User: What surface does this minibinder cover on its target, a DUF4136 domain-containing protein from Weeksellaceae?

Target: MKKITLLLLYYLYQSCADKNNSFDEFDITYSNFFQVHNSIKLTNSDTVFIRKYYEDFELKNPYYHKDYYAILNKTDRDNINKAIANINLYNYDSVYQNKIIVDGFIYRIYLKKDDTEKSIFVSNKMPPEELNQLKQLILKSVDNLKLLKTDKNFSIKSQDIFPEPEKITY

Starting binder: SELEKIAEKIKEALKNGLKVRMRIINGYVIVKFSDGSFEIISTKSEDFKNAKTVSDVLRVIVKELLKVGLKPRYEGGTYVIELIQ

Predicted structure:
């Protein structure tokens, strides 16, 4: 009698508890005219981590960074989650590059989901529309958010967005 | 030309004790000075009309820098511009 009711409640409770992020790990790094580059790391919450890189004229390592966090609004987070959920990593190349000079962003996406991981580099070539839309959505969602300084340690796996240096011929 | 003017600006900045770094990114040449100022040149400008690749752009820049006694040195993802001596 009441055992069927308890099973029904248990089943409904499990359905509500199945909300998960569509990814295990995600970060993106892109170029910026004012800094060397910028990185955005998504988390399993509304929090995002942001790393801004600056040239260091005094150090042998060419840049230093400043780290921040920000809080996504719920709608933007939900939309980003849906966009990532629609990405099948097996459908994409690791590199979308055109060596001809064009006006465009340079960026790298790192995504880990379902025990699969991939780094996708985009340079001066239009990638599949889903990737372009995801990049645009993330950058727009973080634009104008209040940035708060943080000392929390976080990794960025998409950091390598510059090609090998060109050999200087004199 | 625009590149010639920037090369002279770099020379004067170095003589005044500033440090100068350059990079080529997103179709632009970006020159940053240690006082926080910068110069930007589109790779589609007249200076680069025959350049098709980043290597072509760099060759044009190196030639112009050498004319005014400057040389680039690669360091950690950018080019440090130095006086020849």

Model: Mostly loops: the target's Phe33 and Phe57 meet the binder's sheet, while its Ile101 and its tail, Pro165 to Tyr170, lie mainly against the second helix and fourth strand. All structures and binding changes here are computed, with no measurement to confirm them.

User: The binder's loop residue Lys44 forms a salt bridge with target Asp103, and its Glu75, on strand 4, grazes target Leu59, Lys60 and Pro62. Do K44F and E75H weaken the interaction?

Model: No, it is predicted to tighten, making this the current lead. Phe44 rests on the target's Ile101 and Val102, while His75 meets its Pro62 and hydrogen-bonds to its Asn61 backbone. Burying these rings may outweigh the lost salt bridge, though neither is tested alone.

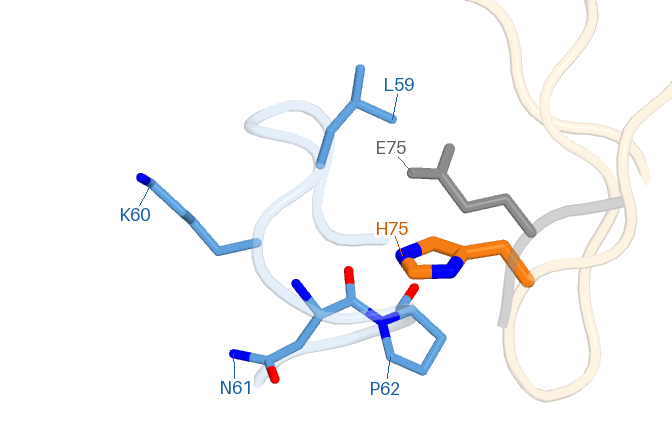
E75H beside target Leu59 to Pro62, with the old side chain gray, the new one orange and target residues blue. In every panel, a dashed line is a polar contact in that particular model; only those that persist from model to model count as bonds in the text.

User: Assess whether V57R and K71M damage binding. Val57, on helix 2, contacts target Ile101; Lys71, on strand 4, brushes target Tyr170.

Model: They do; predicted binding suffers badly, and the lead stands. No reliable pose emerges, but a long, charged arginine plausibly fits poorly against hydrophobic Ile101.

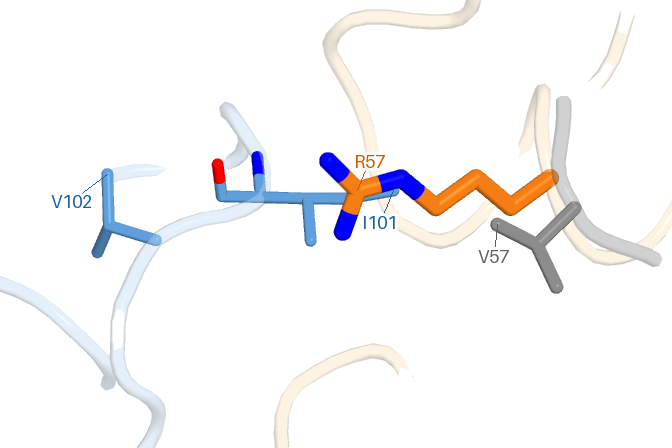
V57R, overlaid on the earlier design's pose, near target Ile101 and Val102.

User: Lys32, on strand 2, bonds to the target's Glu55 and Phe34 backbone; Leu58 and Leu66, on helix 2, touch its Ile168 and Tyr170 respectively. Would K32E, L58E and L66V leave binding unaffected?

Model: No, predicted binding drops sharply, and all are discarded. The placement is uncertain, but Glu32 could repel the target's Glu55, while the other two would erode hydrophobic contact with its tail.

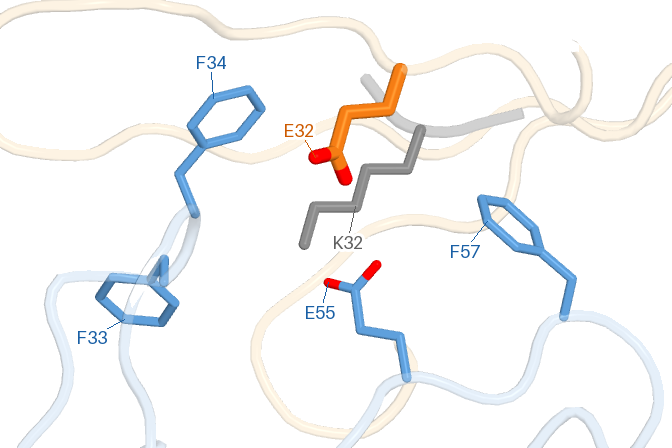
K32E with target Phe33, Phe34, Glu55 and Phe57.

User: Do R21L, V54L and G77Y weaken the interaction? Arg21, on strand 1, lies against target Glu55, Phe57 and Leu59, with backbone hydrogen bonds to Asp56 and Phe57. Val54, on helix 2, skims target Lys99 and Ile101, and loop residue Gly77 skims target Phe162.

Model: No, the modelled interaction tightens, and all three join the lead. Leu21 still covers the target's Glu55 and Phe57, Leu54 reaches its Ile101 and Glu166, and Tyr77 meets its Tyr63 and Phe162. Added packing probably offsets the lost hydrogen bonds.

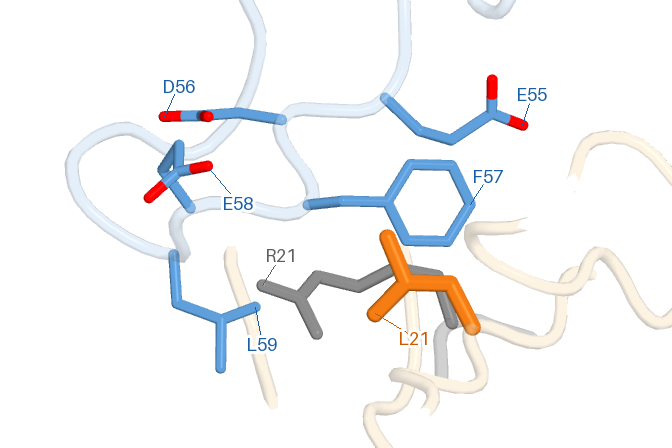
R21L alongside target Glu55 to Leu59.

User: Assess whether E39L and I40P, on strand 3, damage binding. Only Ile40 has a steady partner, target Phe33.

Model: They do; binding is expected to suffer, so neither is kept. Both new residues lack steady target contact, and proline, having no backbone NH, may disrupt the strand.

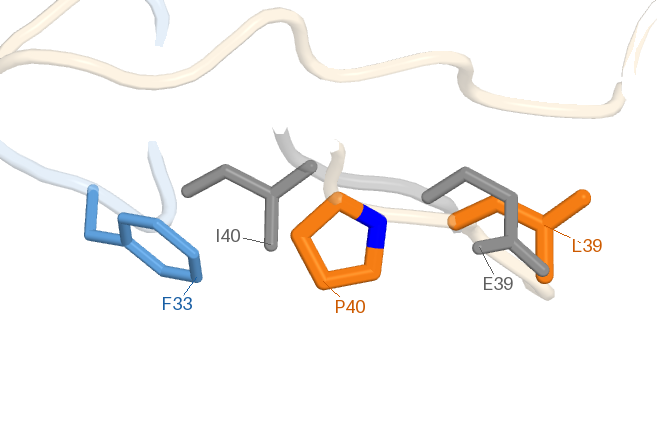
I40P and E39L near target Phe33.

User: Is it true that K71R and Y74Q would leave binding unaffected? Lys71 now has no steady partner. Tyr74, on strand 4, lies along target Pro165, Lys167 and Ile168, hydrogen-bonding to the tail's backbone.

Model: No, predicted binding falls, and the lead stays. Arg71 just reaches the target's Tyr170, and Gln74 retains only its Pro165. A looser hold on the tail may contribute.

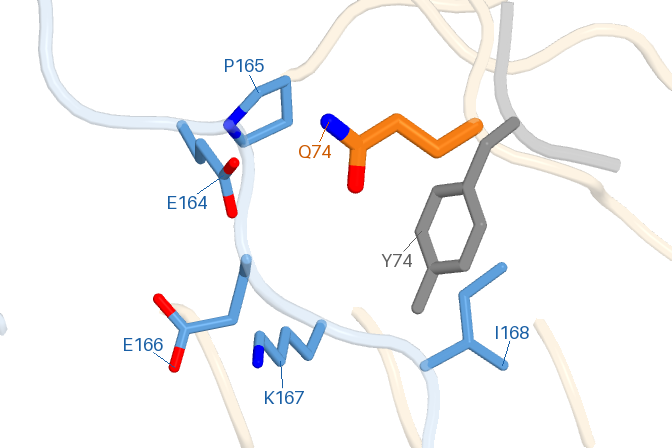
Y74Q beside target Glu164 to Ile168.

User: Lys9, on helix 1, has no steady target contact; Ser55, on helix 2, hydrogen-bonds to target Glu166. Do K9I and S55A weaken the interaction?

Model: Yes, the prediction is weaker, and both are dropped. Ile9 finds no partner, and Ala55 touches the target's Glu166 without a hydroxyl to bond with it, a possible cause.

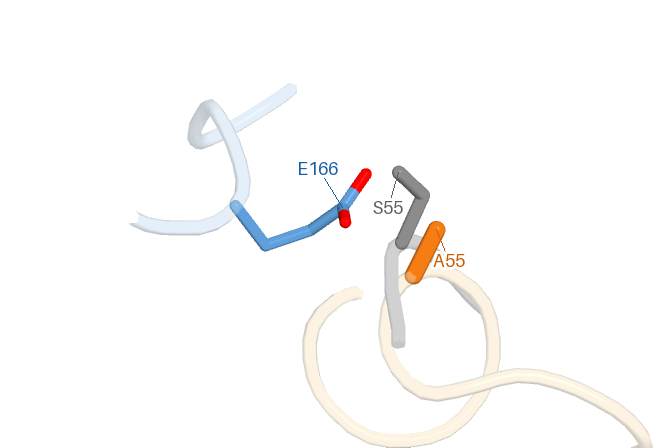
S55A next to target Glu166.

User: Assess whether L54T and Y77F damage binding. Leu54 touches target Ile101 and Glu166, and Tyr77 touches target Tyr63 and Phe162.

Model: They don't; predicted binding improves, and this becomes the current lead. Thr54 makes only glancing contact, while Phe77 settles among the target's Val36, His37, Tyr63 and Glu164. The ring may sit more easily there without a hydroxyl, though threonine could share the credit.

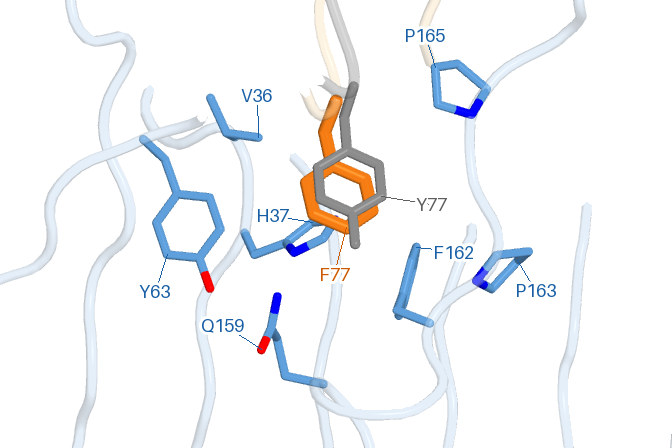
Y77F among target residues including Val36, His37, Tyr63 and Phe162.

User: Would F38Y, Y74Q and F77Y leave binding unaffected? Phe38, on strand 3, has no steady partner, Tyr74 now contacts just target Pro165, and Phe77 occupies that pocket.

Model: Yes, essentially unaffected in the prediction, so the lead holds. Tyr38 reaches the target's Phe33, Gln74 keeps its Pro165, and Tyr77 hydrogen-bonds to its Phe162 backbone. Gains may cancel losses, but neither Tyr74 nor Phe77 seems indispensable.

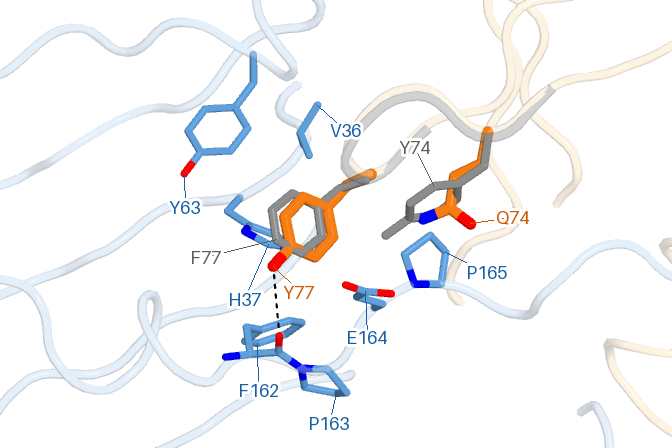
F77Y and Y74Q with target Val36, His37, Tyr63 and Phe162 to Pro165.

User: Do N16Q and F77Y weaken the interaction? Asn16, on helix 1, has no steady target contact; Phe77 is in its pocket.

Model: Yes, the model weakens it greatly, and both are rejected. Gln16 gains no partner, while Tyr77 trades the target's His37 and Glu164 for Pro62 and Phe162. Since tyrosine is tolerated in the previous design, the size of this loss is unexplained.

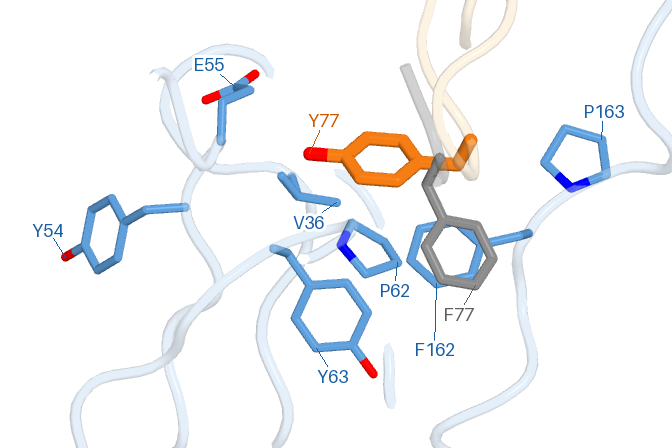
F77Y with target residues including Val36, Pro62, Tyr63 and Phe162.

User: Assess whether F33A and F38R damage binding. The binder's own Phe33, on strand 2, grazes target Phe57, and Phe38 has no steady partner.

Model: They do; computed binding suffers heavily, leaving the lead unchanged. Both new residues only skim the target, and the binder's Arg23 loses its hydrogen bonds to the target's Asn32 and Phe33 backbone. The two rings may support the binder's sheet.

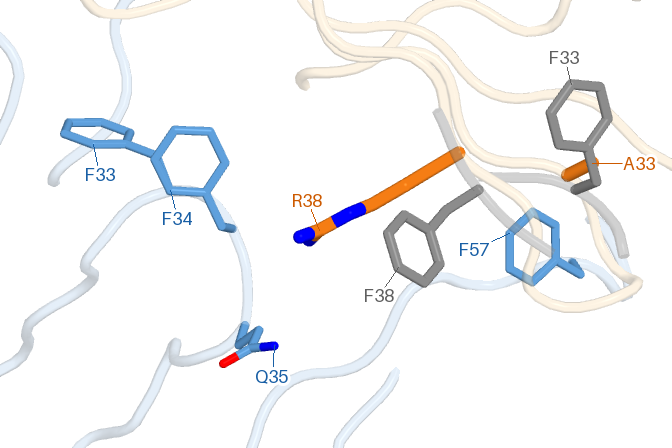
F38R and F33A near target Phe33, Phe34, Gln35 and Phe57.

User: Is it true that F33L and Y74F would leave binding unaffected? The binder's Phe33 brushes target Phe57, and its Tyr74 rests on target Pro165.

Model: No, binding is predicted to drop, so neither carries forward. The partners stay the same and don't explain the loss.

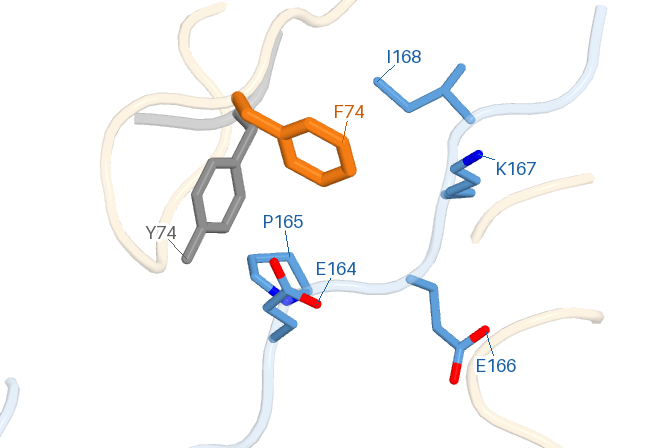
Y74F beside target Glu164 to Ile168.

User: Tyr28, on strand 2, skims target Asp103, Phe38 lacks a steady partner, and Thr54 skims target Lys99, Ile101 and Glu166. Do Y28F, F38Y and T54L weaken the interaction?

Model: Yes, according to the prediction, and the lead remains. Phe28 meets the target's Phe33, Tyr38 grazes its Phe34 and Leu54 contacts its Glu166. However, the binder's Arg23 and Asn26 exchange hydrogen-bond partners, so the sheet may sit less well.

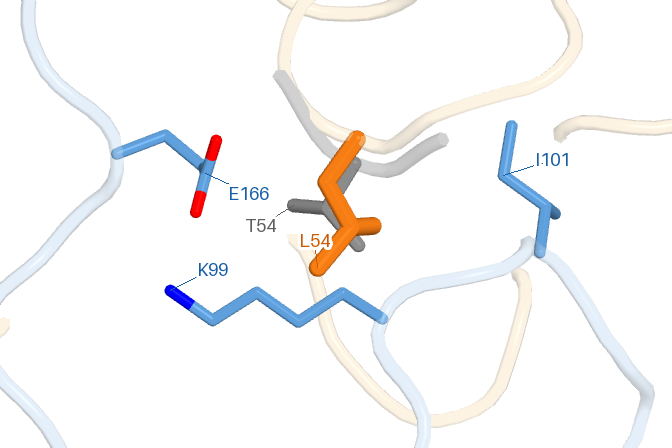
T54L with target Lys99, Ile101 and Glu166.

User: Assess whether I25M and Y74R damage binding. Ile25, on strand 1, contacts target Ser31 and Ile106; Tyr74 contacts target Pro165.

Model: They don't; predicted binding is stable, and the lead is retained. Arg74 forms a salt bridge with the target's Glu164 and hydrogen-bonds to its Pro165 backbone, while Met25 swaps its Ile106 for Asn32. The changes may offset each other.

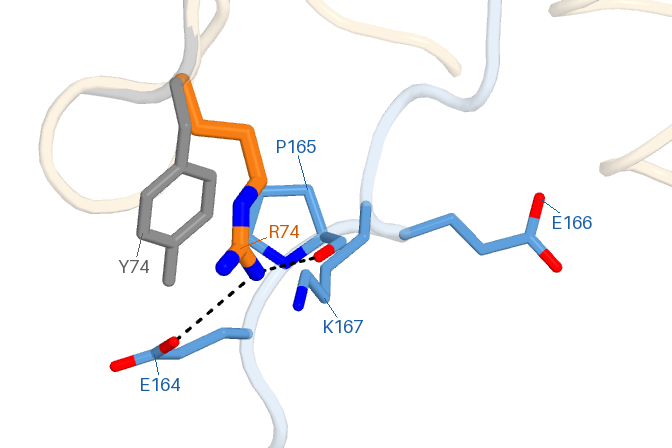
Y74R beside target Glu164 to Lys167.

User: Would S55A, F77Y and V80A leave binding unaffected? Ser55 touches target Glu166, Phe77 fills its pocket, and Val80, on strand 5, touches target Leu59.

Model: No, predicted binding falls steeply, and none is kept. Both alanines retain their partners, but Tyr77 shifts to the target's Tyr63 and Phe162, and the binder's Arg23 loses a salt bridge to target Glu55. Smaller side chains and a displaced ring may together loosen the fit.

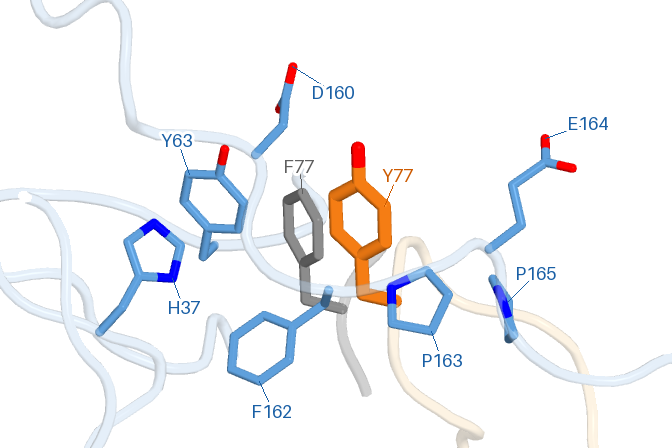
F77Y with target residues including His37, Tyr63 and Phe162.

User: Which design is best overall?

Model: The one carrying R21L, K44F, V54T, E75H and G77F. It is predicted to bind far better than the start, with a confidently modelled interface.

Final binder: SELEKIAEKIKEALKNGLKVLMRIINGYVIVKFSDGSFEIISTFSEDFKNAKTTSDVLRVIVKELLKVGLKPRYHGFTYVIELIQ

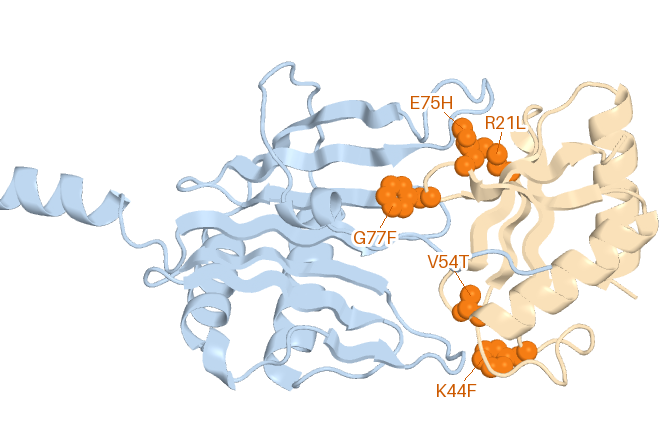
The final complex, with the target pale blue, the binder pale orange and side chains differing from the start as orange spheres.

User: What does this target want from a binder?

Model: The predictions favor hydrophobic cover for its loops: binder Phe44 and Val57 on target Ile101, Leu21 on target Phe57, and Leu58 and Val62 along the target's tail. They also favor rings, with His75 at target Pro62 and Phe77 by target Val36, His37 and Tyr63. Polar anchoring comes from binder Arg23 and Lys32, which both pair with target Glu55 and bond to the target's backbone. Small polar residues suit binder positions 54 and 55, while 74 can tolerate glutamine or arginine.

They disfavor designs with charge at binder positions 57 or 58, an acid at 32, proline at 40, alanine at 55 or a smaller residue at 33, and tyrosine at 77 is unreliable. Since substitutions always come in groups, each single-position preference remains an inference.